# Shaping a nanobody against a DUF1214 protein

The target is a DUF1214 domain-containing protein from Sphingobium wenxiniae, possibly just one domain of it. The site spans helices, strands and loops, mixing hydrophobic and charged side chains.

Target sequence: MPLPGQLSVEINMLATAPNCIIPLPDTLNDKVQGDPDTRYFSGYFDLQPGEALRVDVAIPPCTYWMIQTLTHWLEIIPGANYNGATALLSGDGATFWISASDPGHPNWLDTRGRARGAIFFRTLGATATIRPTAQVVMLDRAA

Starting nanobody: QVQLQESGGGLVQPGGSLRLSCAASGTTDDFNIYGWYRQAPGKERELVASILIDLFRPYAESVEGRFTISRDNVKNTLYLQMNSLKPEDTAMYYCRDKQGDSWGQGTQVTVSS

In silico complex, binder last:
């Protein structure tokens, strides 16, 4: 079911449920004239007060990657992006926190008070399959 | 750094059509987010349409169904097809690279009889 105020967003190209991230088909690179070594992932967040979306991703060696959250109109949310140079890595990957309140963790994708928005993740030249996962969690206390 | 140049504006009667172009030069990325904005005299600049990877294309409610944004990555050109134009669409139209926060110089669209 489309979210209110998002009728012009092509929802069928995002995850079929909120708070999930899905890979876009590899064949889309031909249709969008993209780099053949690029892989795209998309989804959307729809959070209740006090919630965060925890995104975990194992990141194999790759030339470049980035994660970004945006408004549903694809407007930039200040500071809501990370890449291999700016994210804090842990073990074999990274954890990101999409939330309106400070989650108390590194890699905060601050929604600037928004409950809803788009999620995009992209890799270039990844040496193995990447499968971001997303889980809604309650934050202990709003900051 | 991306430089942007709009073209294709002009004078058209109500109900008419125009196609705006925005040529991007410099380093471009298929994951860049572009948009068309417009500004009528005495009003604030407003979003008309956005595009990511020529796939995700949200529109302002006032233009949905009439305007189509598209991108040709081979030519590095952004387009805005404007159909069923109304006097209320009269404005200076700007393209923007949202990732690099770059704007074009604008192209005037005037809809009047």
């Amino acid at each position: 079911m489309p979210l209110p105020g998002q009728l012009s967003v092509e929802i069928n190209m995002l995850a079929t449920a909120p708070n999930c991230i899905i890979p876009l088909p590899d064949t889309l690179n031909d249709k969008v004239q993209g780099d053949p070594d690029t892989r795209y992932f998309s989804g959307y967040f729809d959070l209740q007060p006090g919630e965060a979306l925890r995104v975990d991703v194992a990141i194999p060696p790759c030339t470049y990657w980035m994660i970004q959250t945006l408004t549903h109109w694809l407007e930039i949310i200040p500071g809501a992006n990370y890449n291999g140079a700016t994210a804090l890595l842990s073990g074999d990957g990274a954890t990101f926190w999409i939330s309106a309140s400070d989650p108390g963790h590194p890699n905060w994708l601050d929604t600037r008070g928004r409950a809803r928005g788009a999620i995009f993740f992209r890799t270039l030249g990844a040496t193995a399959t990447i499968r971001p996962t997303a889980q809604v969690v309650m934050l202990d206390r709003a900051a | 750094q991306v430089q942007l140049q709009e073209s294709g504006g002009g004078l058209v009667q109500p109900g008419g059509s125009l196609r705006l172009s925005c040529a991007a030069s410099g380093t471009t990325d298929d994951f860049n987010i572009y948009g068309w904005y417009r500004q009528a005299p005495g009003k604030e600049r407003e979003l008309v349409a956005s595009i990511l990877i020529d796939l995700f294309r949200p529109y302002a409610e006032s233009v949905e169904g009439r305007f189509t944004i598209s991108r040709d990555n081979v030519k590095n050109t952004l387009y805005l097809q404007m159909n069923s134009l109304k006097p209320e669409d009269t404005a200076m139209y700007y393209c923007r690279d949202k990732q690099g926060d770059s704007w074009g110089q604008g192209t005037q669209v005037t809809v009047s009889s």

Residues are numbered sequentially along each chain, without an antibody numbering scheme. All structures and binding effects here are computed, and none is an experimental finding. Each round makes swaps in the binder and compares the variant with the baseline, the best design so far.

## CDR2 and the surrounding surface

Round 1. Is the P58A variant predicted to bind more tightly than the starting baseline?

Result: Yes, more tightly, and it becomes the baseline. In CDR2, Pro58 packs against target Val9, Trp73 and Leu74; alanine keeps the last two. Binder Leu55 and Phe56 gain packing, while Asp29 and Asn73 lose polar contacts. Removing proline's ring may let the loop settle differently.

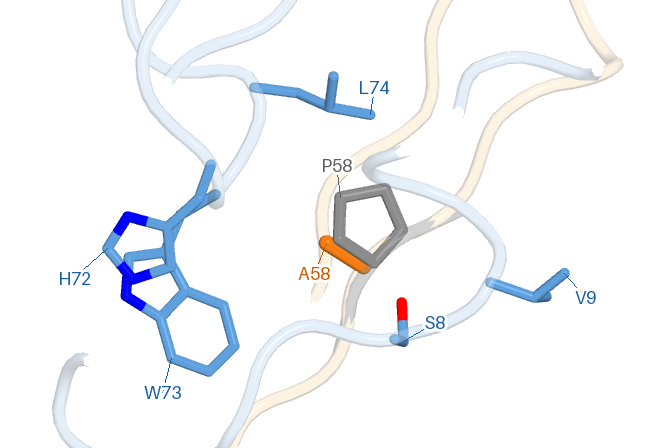
P58A near target Val9, Trp73 and Leu74, with the old side chain gray, the new one orange and target residues blue. In every panel, a dashed line is a polar contact in that particular model; the discussion ignores those that don't recur across predictions.

Round 2. Is I53L + K98M bad news for predicted binding?

Result: Yes, bad news. At position 53, leucine keeps target Tyr40 but trades Phe120 for Val32. In CDR3, Lys98 makes a salt bridge to target Glu75 and a hydrogen bond to the Leu74 backbone; methionine merely rests against Glu75. Losing those bonds is a plausible cause, though neither swap is isolated.

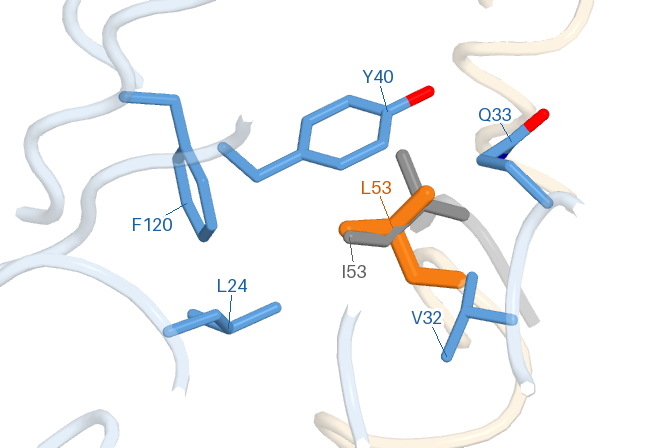
I53L with target Val32, Tyr40 and Phe120.

Round 3. Suppose I53T + R57Y + K98F is a better binder in the model: agree or disagree?

Result: Disagree; it is predicted to be far worse. The swaps replace the hydrophobic Ile53, the loosely engaged Arg57 and the hydrogen-bonding Lys98. No reliable pose emerges, so contacts cannot apportion the blame.

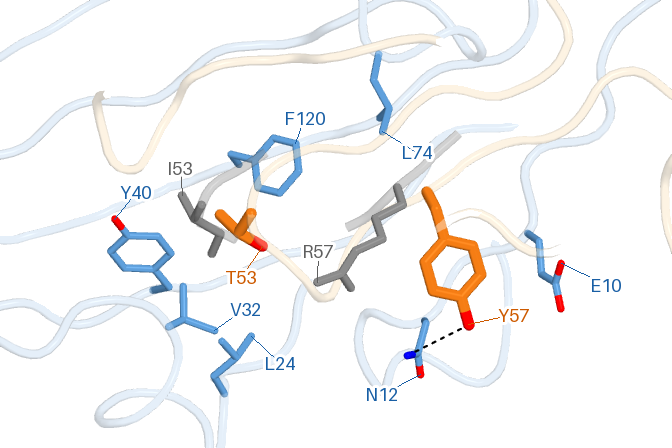
R57Y and I53T with target Glu10, Tyr40, Leu74 and Phe120.

Round 4. Is I53V predicted to improve on the baseline?

Result: No, it is a large step backward. Ile53 lies against target Tyr40 and Phe120, whereas valine touches only Val32. One carbon shorter, it apparently cannot reach the aromatic rings.

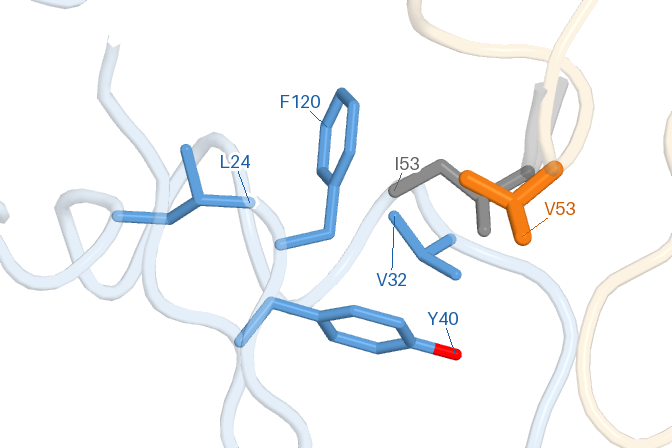
I53V with target Val32, Tyr40 and Phe120.

Round 5. How would you rate S50D for predicted binding: helps, hurts or neutral?

Result: It hurts badly. Binder Ser50 hydrogen-bonds to the backbone of target Trp73 and nestles against Leu74. With aspartate, the model finds no convincing placement. A larger, charged group probably fits poorly where a small hydroxyl sits.

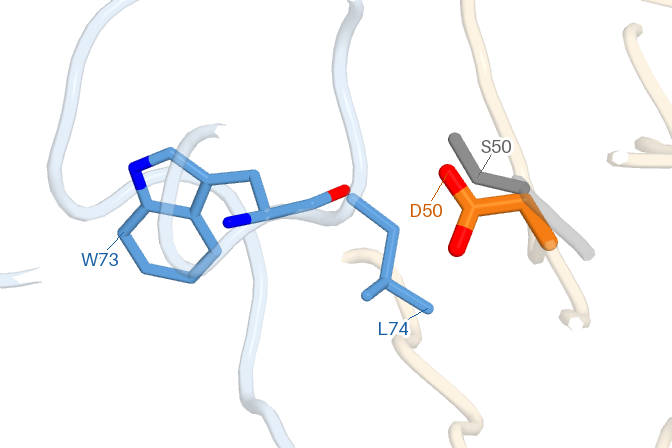
S50D with target Trp73 and Leu74.

Round 6. Any binding benefit from L55I + R57T?

Result: Yes, a predicted benefit, and both swaps carry forward. Leu55 touches target Leu28 and Val32; isoleucine adds Leu24 and Lys31. Arg57 only grazes the target, as does threonine. Fuller packing at 55 may explain the gain, but the swaps are not tested separately.

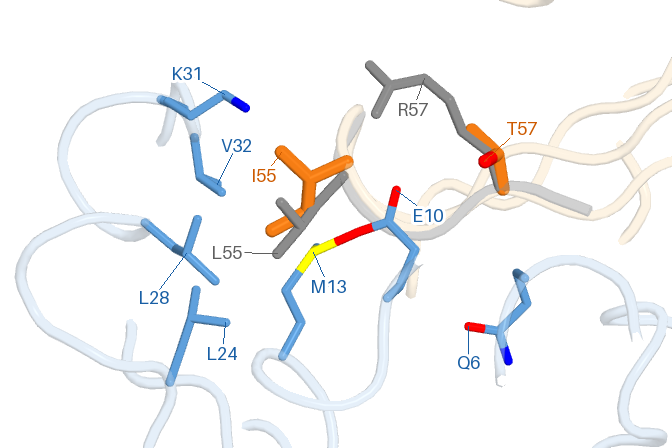
L55I and R57T with target Glu10, Leu24, Leu28, Lys31 and Val32.

## The strands and the Trp73–Ile76 loop

Round 7. Is the D29Q + F31R + F56D variant predicted to bind more tightly?

Result: No, about as tightly, so the baseline stays. In CDR1, Gln29 loses the backbone hydrogen bond to target Arg122. Phe31 covers target Tyr40, Met66, Phe120 and their neighbors, but arginine finds no lasting partner. Asp56 gives up most of phenylalanine's packing and hydrogen-bonds to target Ser42 and the Leu14 backbone.

The pose also shifts, bringing binder Asn32 onto target Tyr40 and Phe120. This rearrangement may offset the losses.

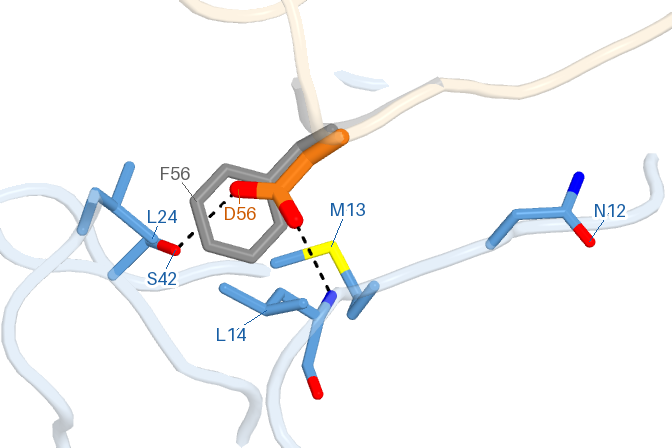
F56D with target Met13, Leu14 and Ser42, the old binder laid onto the new pose.

Round 8. Does Q99T spell trouble for predicted binding?

Result: Yes, it does. Gln99 in CDR3 hydrogen-bonds to target Gln68, while threonine holds no stable contact. Framework Tyr37 also loses its packing against target Glu75. Threonine is polar too, but seems too short.

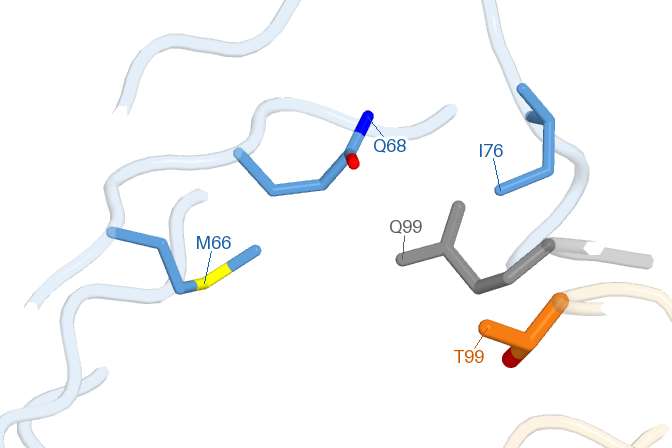
Q99T with target Met66, Gln68 and Ile76.

Round 9. Would you agree that S50Q + I55G makes a better binder in the model?

Result: No; it is predicted to be much worse. Glutamine lengthens the side chain beside target Trp73, and glycine removes the one lying against Leu28 and Val32. No dependable pose remains, and either swap could be responsible.

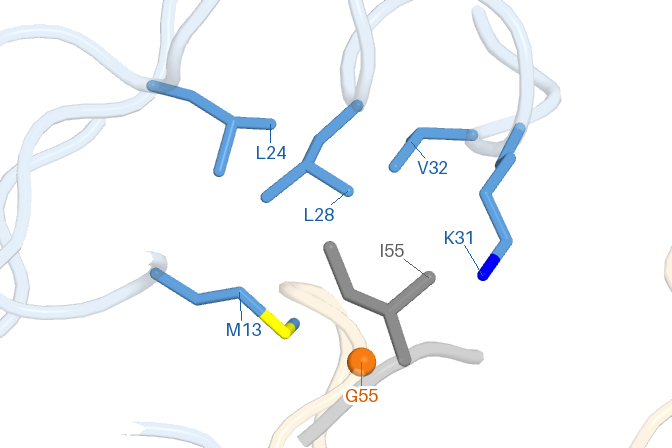
I55G with target Leu24, Leu28, Lys31 and Val32, the variant laid onto the earlier design's pose.

Round 10. Is D30I + K98F a predicted improvement?

Result: No, a major setback. Ile30 loses aspartate's hydrogen bond to target Tyr64, though it packs there and bonds to Arg122 through the backbone. Phe98 lies against target Glu75 and Ile76 without lysine's salt bridge or hydrogen bond. Added hydrophobic surface seems a poor substitute for these polar links.

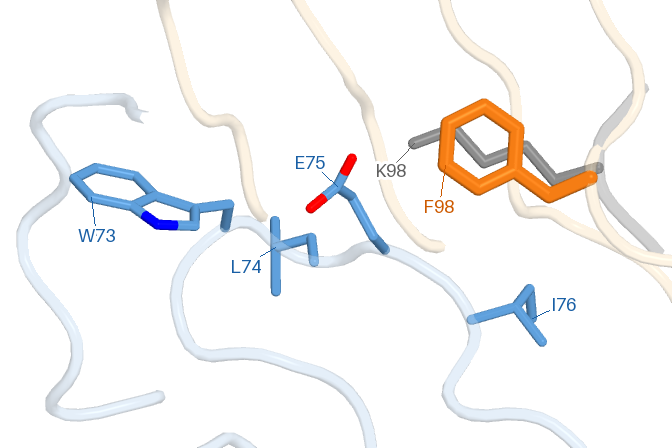
K98F with target Leu74, Glu75 and Ile76.

## Around target Leu74, Ile76 and Phe120

Round 11. Should we expect L52I to help, hurt or be neutral?

Result: It is neutral in the model and is not kept. Both isomers pack against target Leu74 and Phe120, so this CDR2 position appears to accept either branching pattern.

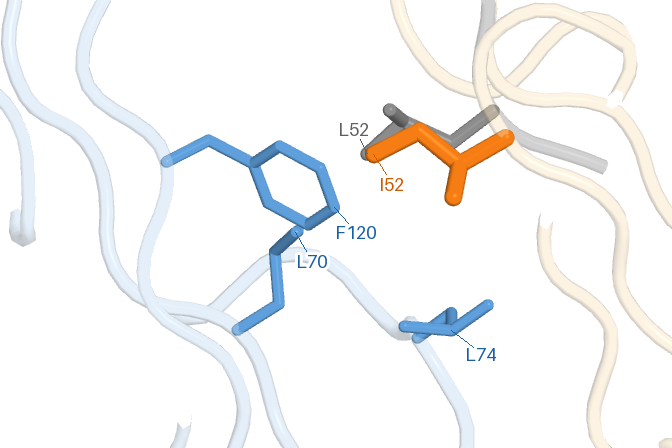
L52I with target Leu70, Leu74 and Phe120.

Round 12. Is there any binding benefit from L52I + I53L + K98Q?

Result: Yes, a predicted benefit, and all three join the baseline. Ile52 keeps the same partners, while Leu53 adds target Phe120 to Val32 and Tyr40. Gln98 gives up the salt bridge but hydrogen-bonds to the backbone at both target Leu74 and Ile76. Binder Ile33 and Gln99 also come to rest on Ile76.

Since L52I alone is neutral, the other swaps probably contribute, although their shares are unknown. I53L also appears in the unsuccessful round 2, there alongside methionine at 98, which lacks glutamine's amide.

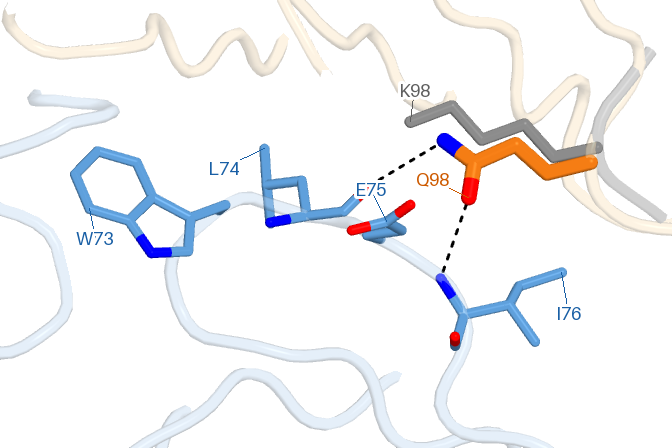
K98Q with target Leu74, Glu75 and Ile76.

Round 13. Is the I33V + Q99T variant predicted to hold the target more tightly?

Result: No, less tightly. Val33 in CDR1 retains target Ile76 and adds Leu70, but Thr99 only brushes Ile76, where glutamine packs. Binder Asp30 also loses target Tyr64 and Met66. The decline echoes round 8, so valine's own effect is unclear.

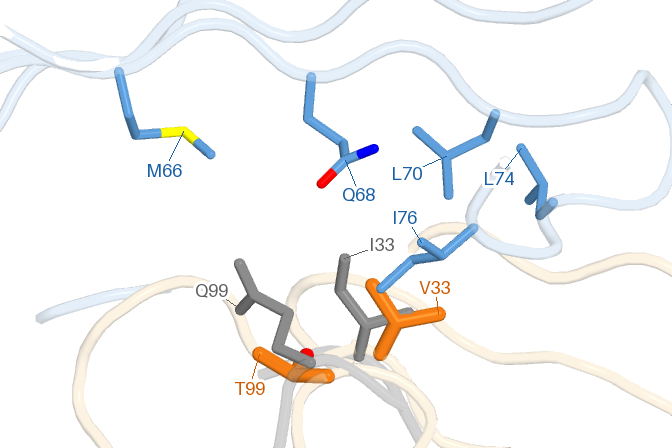
I33V and Q99T with target Gln68, Leu70 and Ile76.

Round 14. Is S50P + F56L + T57V bad news for predicted binding?

Result: Yes, very bad news. Proline has no hydroxyl and loses the hydrogen bond to target Trp73. Leu56 keeps target Leu14 and gains Leu74, but leaves Ile11, Leu24 and Phe120. Val57 loses the backbone hydrogen bond that threonine makes to target Ser8. Any of these losses could contribute.

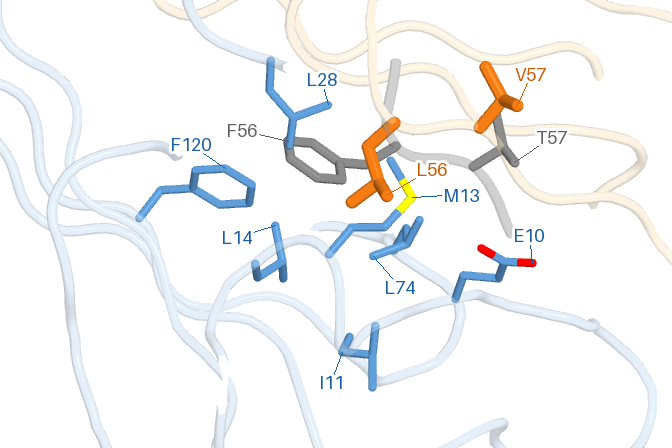
F56L and T57V with target Ile11, Leu14, Leu74 and Phe120.

Round 15. Take the claim that Q98I makes a better binder in the model: agree or disagree?

Result: Disagree; it is predicted to bind far worse, with no trustworthy pose. Isoleucine's side chain cannot reproduce glutamine's hydrogen bonds to the target backbone at Leu74 and Ile76. This lone swap supports the inference from methionine and phenylalanine that position 98 needs a hydrogen-bonding side chain.

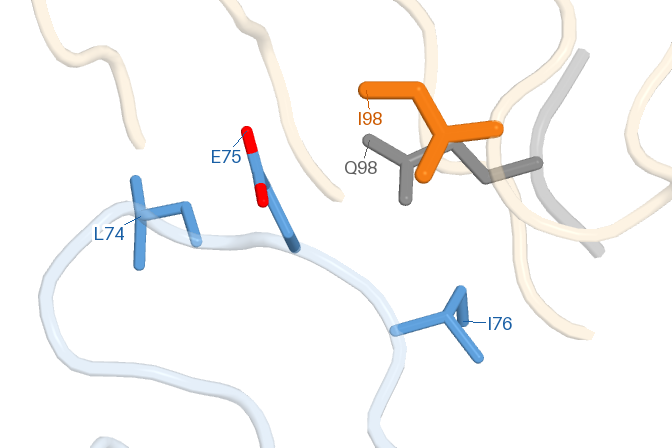
Q98I with target Leu74, Glu75 and Ile76.

## The whole interface

The best design comes from round 12 and carries L52I + I53L + L55I + T57 in place of Arg57 + P58A + K98Q. It is predicted to bind far better than the start, with a confidently modelled interface.

Final nanobody: QVQLQESGGGLVQPGGSLRLSCAASGTTDDFNIYGWYRQAPGKERELVASIILDIFTAYAESVEGRFTISRDNVKNTLYLQMNSLKPEDTAMYYCRDQQGDSWGQGTQVTVSS

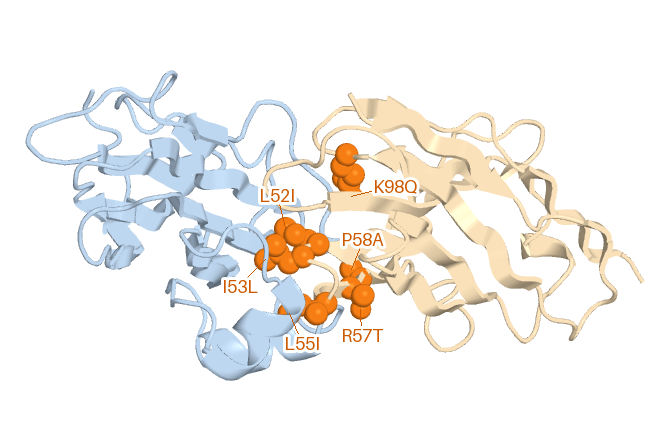
The final complex, with the target pale blue, the binder pale orange and side chains that differ from the start as orange spheres.

What does this target want? Along its Trp73–Ile76 loop, the predictions favor polar side chains that bond to the backbone: a small serine at binder position 50 and a long hydrogen-bond donor at 98, glutamine in the best design. Glutamine at 99 offers useful reach, and framework Tyr37 bonds to target Glu75.

Against target Leu28, Val32, Tyr40 and Phe120, they favor leucine or isoleucine at binder positions 52, 53 and 55. Alanine is preferred to proline at 58. Binder Asp30 pairs with target Tyr64 and Arg122, while Phe31 and Phe56 pack broadly, although a shifted pose does about as well without either ring.

The predictions argue against replacing Ser50, especially with aspartate, shortening 53 to valine or 99 to threonine, and placing a hydrophobic side chain at 98.